# Reading a minibinder interface with dihydrofolate reductase, one change at a time

The target is dihydrofolate reductase.

Target sequence: MVRSLNSIVAVCQNMGIGKNGDLPWPPLRNEFKYFQRMTMMTTAEGKQNVLIMGRRTWFSIPEKNRPLKDRINIVLSRELKETPKGAHCLAKSLDDALVLLDSPELKSKIDVVWIIGGSSVYKAAMAKPVHQRLFVTRILHEFESDTFFPEIDLEKYKLLPEKEETQTGYDRSL

Starting binder sequence: QEGLTPEERARVAREAIEEARRRAREIARERLEQPEKFEGMEEGKTYDFELPGGTPLRVRIVNGRAVQLFFSFSIVLELVN

Structure prediction before any mutation:
């Protein structure tokens, strides 16, 4: 039974996470490296982490980078009839994905469960009555956005200061 | 930051987010308004400037173009039970 969910997100200054179905910012290599490192780190030998994502997030990943390697890629969609090329599983909802992960086939193979977007998937995950960690990268720049990360009730979350990291990225479009 | 209560830690995270918003606005404005500051800069070298208000701006020349380097930081928040 899935007992904890870990959401990982990069937000710009205005809490934006998307524009027109894509990221508000150009590709940022250091942010991708952080994402890779965090989501690939397992706590048990011989297991893999899980990435749960919506259909738009899946298709926003360049095809050459799909699936995100060394992790089980689960796509959520009520519209798709079959698992998209390269993805490991398709589920109609977050609840259905969590049931799938509790199956005898997967239960012994998985470790950490990651929510990687988009906005509706983050919201559904954060509403679950399970343990929650939010891995939030603040990009110190404003970008035009039409999609935003759900408001975080800082009364309900504590900061883990030993896990803070500072990074430098750059924008090639000056 | 050692010895902070949960409320103080939440406040620090909120303040960091707010400061990041201010700095990003300043950097975007300076980048767009001061192209002449990049005159005489060499390929592959990194240069540091200070925006009005003291916010750093770091620029690198890549393929003959000025590329802004900007900061990000990652935090982890855990639900309190």

All structures here are computed rather than measured, and each effect on binding is a prediction drawn from how a model rates the interface.

## Step 1: F71V

Binder residue F71, in the third strand, makes a backbone hydrogen bond with target L140. With valine here, the modelled interaction gets much stronger, and this becomes the best design so far.

V71 keeps the bond and also nestles against L140. A smaller aliphatic side chain probably fits beside that leucine better than an aromatic ring does. The pose also shifts, and binder P56 meets target N30, so the benefit may not be purely local.

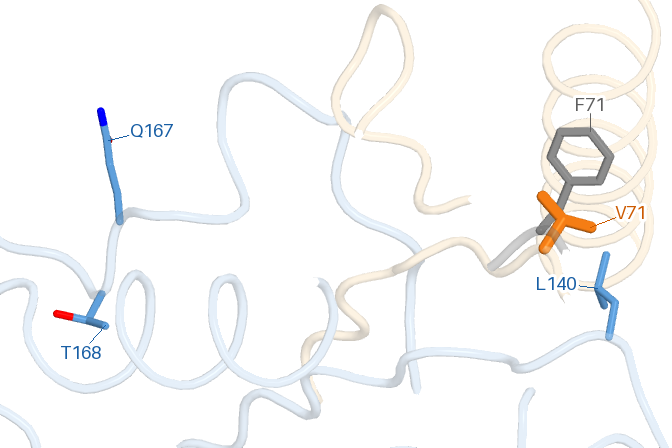
F71V with target L140, Q167 and T168, showing the old side chain in gray, the new one in orange and target residues in blue. Throughout, dashed lines are the polar contacts of just the one model drawn; some don't hold up in repeat predictions, and the text doesn't count them.

## Step 2: S74I

Further along that binder strand, S74 touches target Y34 and hydrogen-bonds to target T137. Isoleucine leaves the predicted interaction about the same, so serine stays.

I74 contacts both residues but lacks the hydrogen bond, and binder P56 loses target N30. Added nonpolar contact may roughly repay these losses.

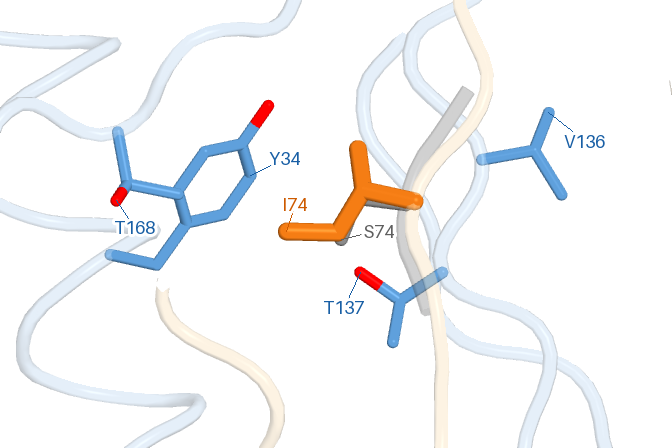
S74I with target Y34, V136, T137 and T168.

## Step 3: F73N

The binder's F73, also in the third strand, bonds to the backbone of target R138 and lies against both R138 and L140. Changing it to asparagine weakens the modelled interaction, and the change is dropped.

N73 keeps the backbone bond and adds another hydrogen bond to R138, while binder I17 gains contacts with target R138 and L154. However, the ring's packing is gone, as is binder P56's contact with target N30. The new contacts apparently cannot replace a broad nonpolar surface.

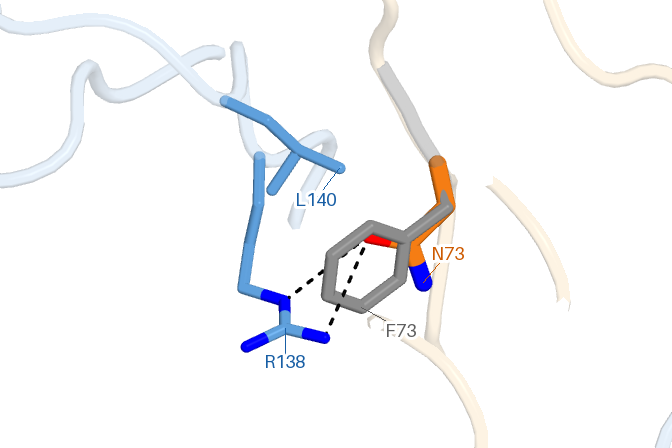
F73N beside target R138 and L140.

## Step 4: L77E

L77, in the binder's third strand, sits among target I152, L154, Y157 and L159 and makes a backbone hydrogen bond with target L134. The computed interaction is far weaker with glutamate, so leucine remains.

The model cannot place this variant reliably, leaving no new contacts to read. The likely problem is the cost of burying a charge among hydrophobic side chains, which offer little to replace its surrounding water.

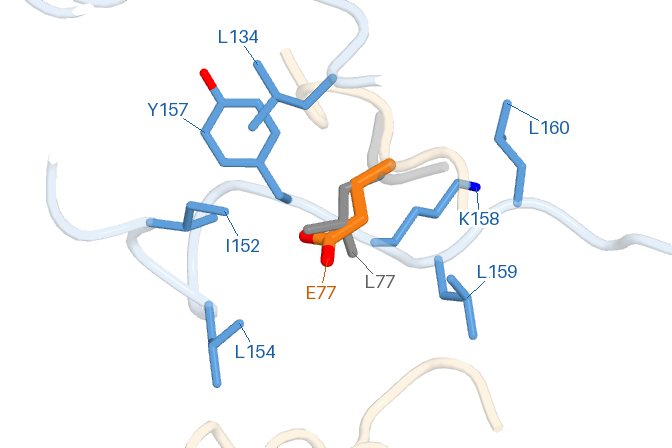
L77E with target L134, I152, L154, Y157, K158, L159 and L160.

## Step 5: G54N

G54 lies in a binder loop and has no consistent contact with the target. Asparagine strengthens the modelled interaction and joins V71 in the best design so far.

N54 rests against target Y34. Elsewhere, binder I17 reaches target L154 and binder P56 reaches target E31. A compact, neutral side chain may help by offering the tyrosine a surface that glycine lacks.

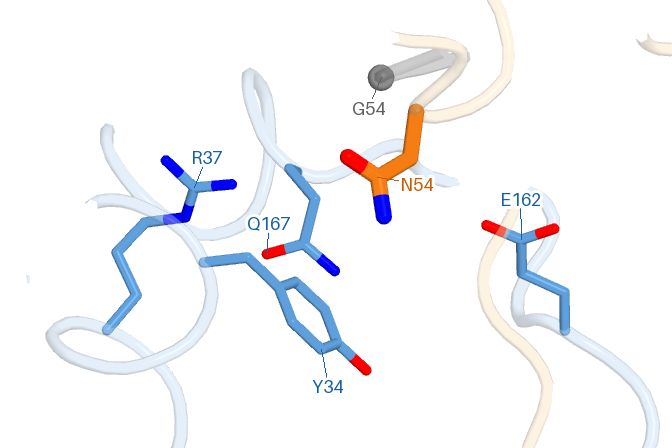
G54N with target Y34, R37, E162 and Q167.

## Step 6: N54K

The same loop residue, now touching target Y34, changes to lysine. The predicted interaction weakens sharply, and N54 is retained.

K54 finds no stable partner, and the pose moves. Binder V67 and L69 gain target Y170, and binder F70 bonds to target G169, but binder R9, R25 and F49 lose target Y157, L140 and N30, respectively. Lysine's length or charge may be unwelcome near target R37.

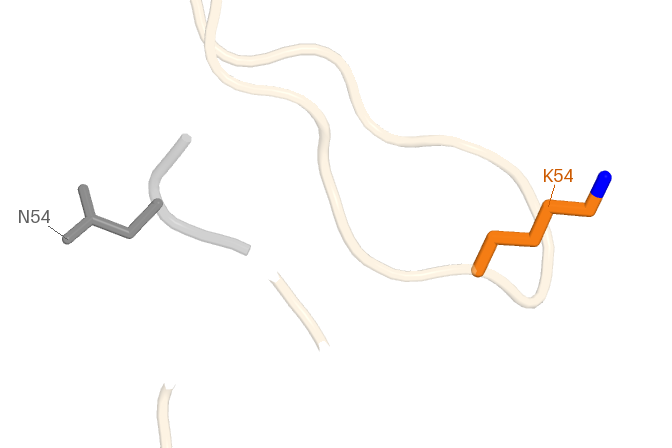
N54K with the old binder laid onto the new pose, where no target residue is close enough to be drawn.

## Step 7: F49V

In the binder's first strand, F49 hydrogen-bonds through its backbone to target N30. Valine makes little difference to the modelled interaction and is not adopted.

V49 only grazes N30, while binder P56 and F70 lose their contacts with target E31 and P26, respectively. Neither these contacts nor the ring at position 49 seem essential.

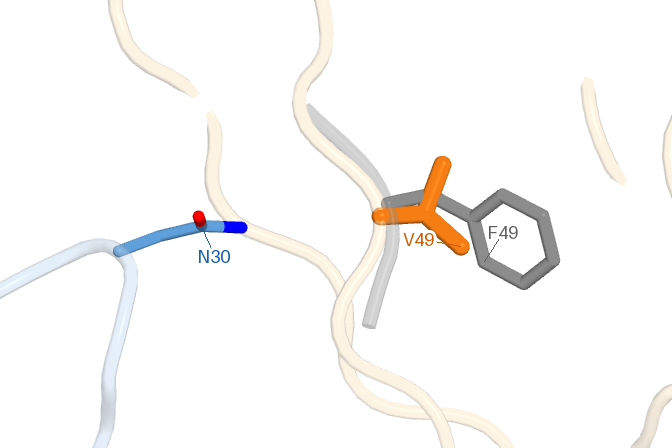
F49V beside target N30.

## Step 8: I17A

I17, on the binder's first helix, leans against target L154. Trimming it to alanine makes the computed interaction much weaker, so isoleucine stays.

A17 has only a faint contact with target L159. Binder A13 also loses target L154, and binder P56 loses target E31. The helix probably needs a bulky hydrophobic side chain here to stay seated on the target.

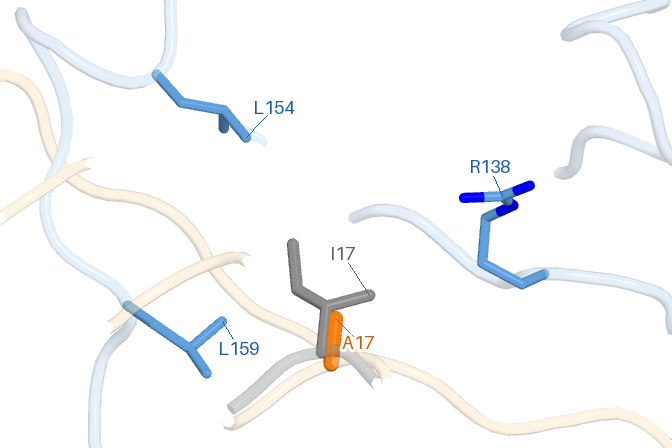
I17A with target R138, L154 and L159.

## Step 9: V71L

Back in the binder's third strand, V71 touches target L140 and pairs with its backbone. With leucine, the modelled interaction holds steady, and V71 is kept.

L71 preserves both contacts. Binder A16 gains target L159, while binder R25 and P56 lose target L140 and E31, respectively. Together with step 1, this suggests that either aliphatic shape suits the site better than phenylalanine.

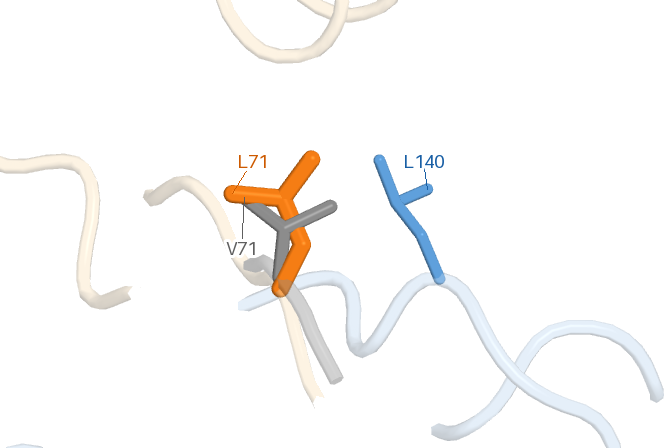
V71L beside target L140.

## Step 10: L69M

L69, earlier in the same binder strand, only brushes target H141. Methionine has no appreciable effect on the predicted interaction, so the best design so far stands.

M69 makes the same marginal contact. The position probably engages the target too little for this conservative change to matter.

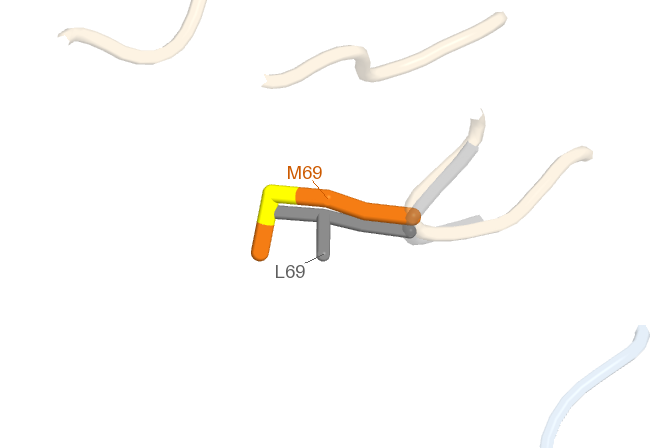
L69M, with no target residue near enough to be drawn.

## Step 11: V76I

The binder's third-strand V76 contacts target F135 and L160 and shares a backbone hydrogen bond with L160. The modelled interaction is about as strong with isoleucine, which is not carried forward.

I76 keeps all these contacts, although binder P56 loses target E31. There seems to be room for the extra carbon but no reward for it.

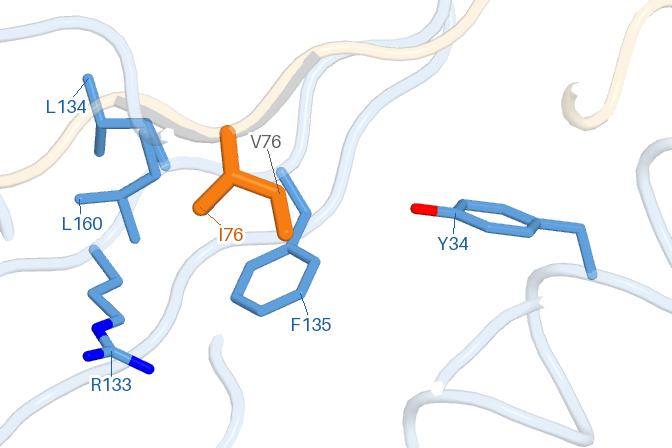
V76I with target Y34, R133, L134, F135 and L160.

## Step 12: F73V

Binder F73, whose ring covers target R138 and L140 from the third strand, now changes to valine. The computed interaction gets weaker, and phenylalanine stays.

V73 retains only the backbone bond to R138. Binder I17 picks up contact with that arginine, but binder P56 and F70 lose target E31 and P26. Since both asparagine and valine fall short, the site likely needs the ring's size and reach, beyond hydrophobicity alone.

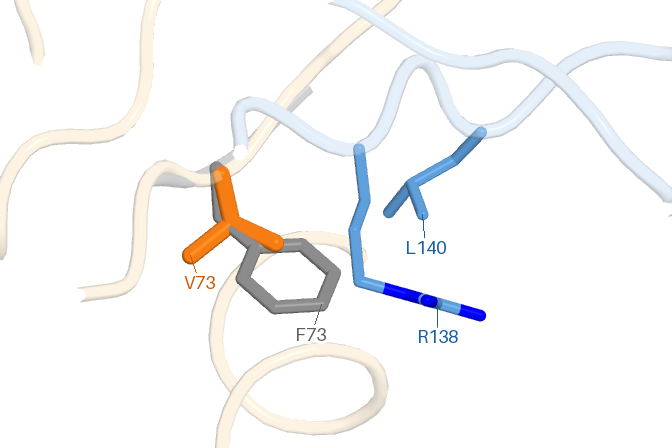
F73V beside target R138 and L140.

## Step 13: E7R

E7, early in the binder's first helix, makes only glancing contact with target E155. Reversing its charge with arginine leaves the modelled interaction essentially level, so E7 remains.

R7 likewise hardly reaches E155. Opposite charges probably gain little here because they never form a close pair, and water screens their attraction.

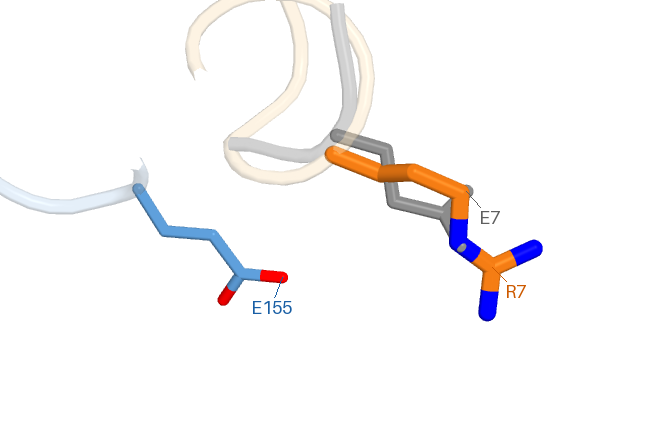
E7R beside target E155.

## Step 14: P56N

P56, in the binder's second strand, lies against target N30 and E31. With asparagine, the predicted interaction gets stronger, and the change enters the best design so far.

N56 touches the same residues, so the differences lie elsewhere. Binder E50 now contacts target N30 and forms a salt bridge with target K33, and binder A16 meets target L159. Binder R9, F49 and L77 give up contacts with target Y157, N30 and L154, respectively. Removing proline's backbone constraint may let the strands settle so that E50 reaches its partners.

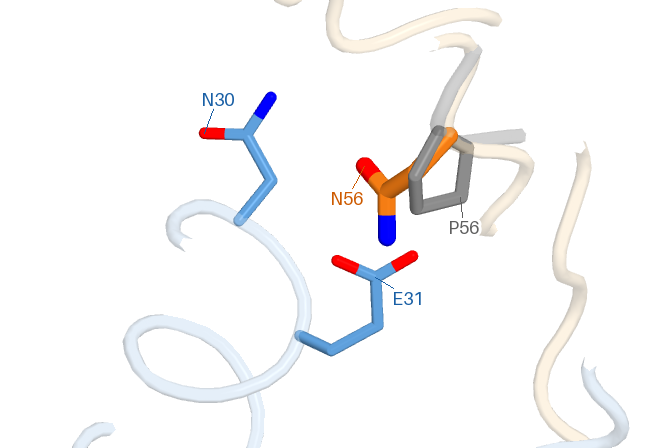
P56N beside target N30 and E31.

## Step 15: V76T

In the binder's third strand, V76 now touches target R133, F135, L160 and E165, and its backbone hydrogen-bonds to the latter two. Threonine yields a similar modelled interaction, and valine is retained.

T76 keeps F135, L160 and the backbone bond to L160, but loses R133 and E165. Valine, isoleucine and threonine all branch at the beta carbon, a shape that suits strands and may matter more here than polarity.

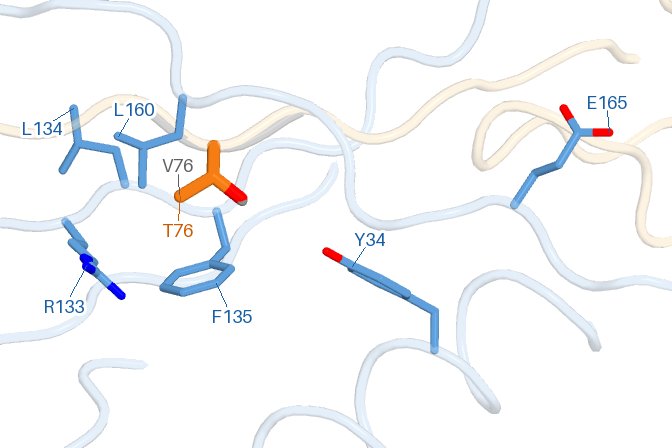
V76T with target Y34, R133, L134, F135, L160 and E165.

## Step 16: V80I

V80, in the loop after the binder's third strand, contacts target K156, Y157 and K158 and bonds to the backbone of K156. The computed interaction is practically unchanged by isoleucine, so V80 stays.

I80 reproduces the same contacts, suggesting that valine already covers the useful surface.

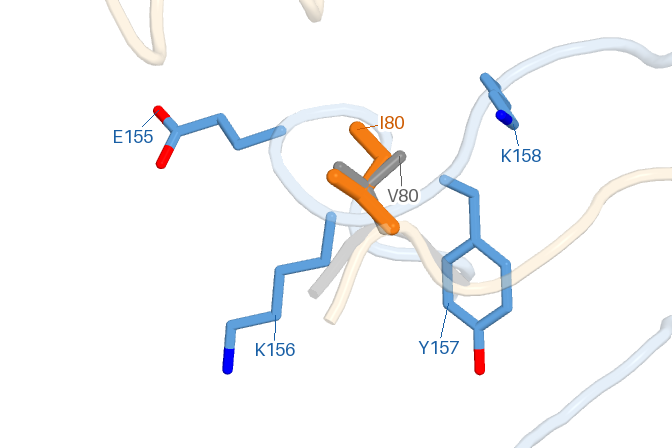
V80I with target E155, K156, Y157 and K158.

## Step 17: D48N

D48, in the binder's first strand, lightly touches target R29 and N30. Replacing it with neutral asparagine leaves the modelled interaction about where it was, and the change is not kept.

N48 forms hydrogen bonds with the backbone of target D171 and with target S173. The contacts do not explain why these bonds bring no gain.

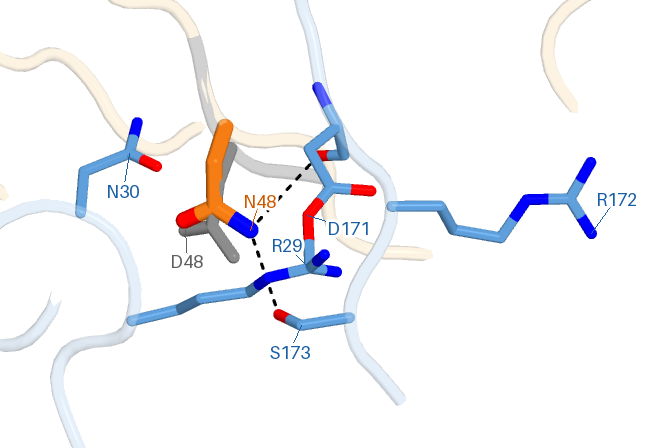
D48N with target R29, N30, D171, R172 and S173.

## The resulting design

The best design overall carries F71V, G54N and P56N. Its predicted interaction is far stronger than that of the starting binder, and its interface is modelled with confidence.

Final binder sequence: QEGLTPEERARVAREAIEEARRRAREIARERLEQPEKFEGMEEGKTYDFELPGNTNLRVRIVNGRAVQLFVSFSIVLELVN

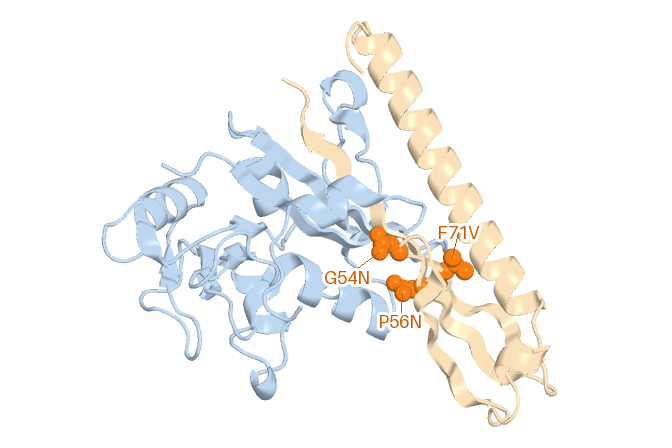
The whole final complex, with the target in pale blue, the binder in pale orange and side chains that differ from the start as orange spheres.

## What this target wants from a binder

The predictions favor an extended binder segment, from position 71 to 80, that pairs its backbone with the target on both sides. Binder residues 71, 73, 75, 77 and 79 bond to target L140, R138, V136, L134 and Q132, while binder residues 76, 78 and 80 bond to target L160, K158 and K156. Binder E78 adds salt bridges to target R133 and K158, though no change tests their value.

On this framework, the model prefers well-fitted hydrophobic side chains: valine or leucine at binder position 71, phenylalanine at 73, leucine at 77, and isoleucine at helix position 17 against target L154. Near target N30, E31 and Y34, it favors neutral asparagine at binder positions 54 and 56. Their benefit may be partly indirect, since N54 is no longer among the steady contacts in the final complex.

The predictions argue against phenylalanine at binder position 71, smaller side chains at 17 or 73, glutamate at 77 and lysine at 54. The changes tried at 7, 48, 49, 69, 74, 76 and 80 are tolerated without predicted gain. Extra hydrogen bonds alone do not ensure a stronger modelled interaction, especially when they come at the cost of hydrophobic packing.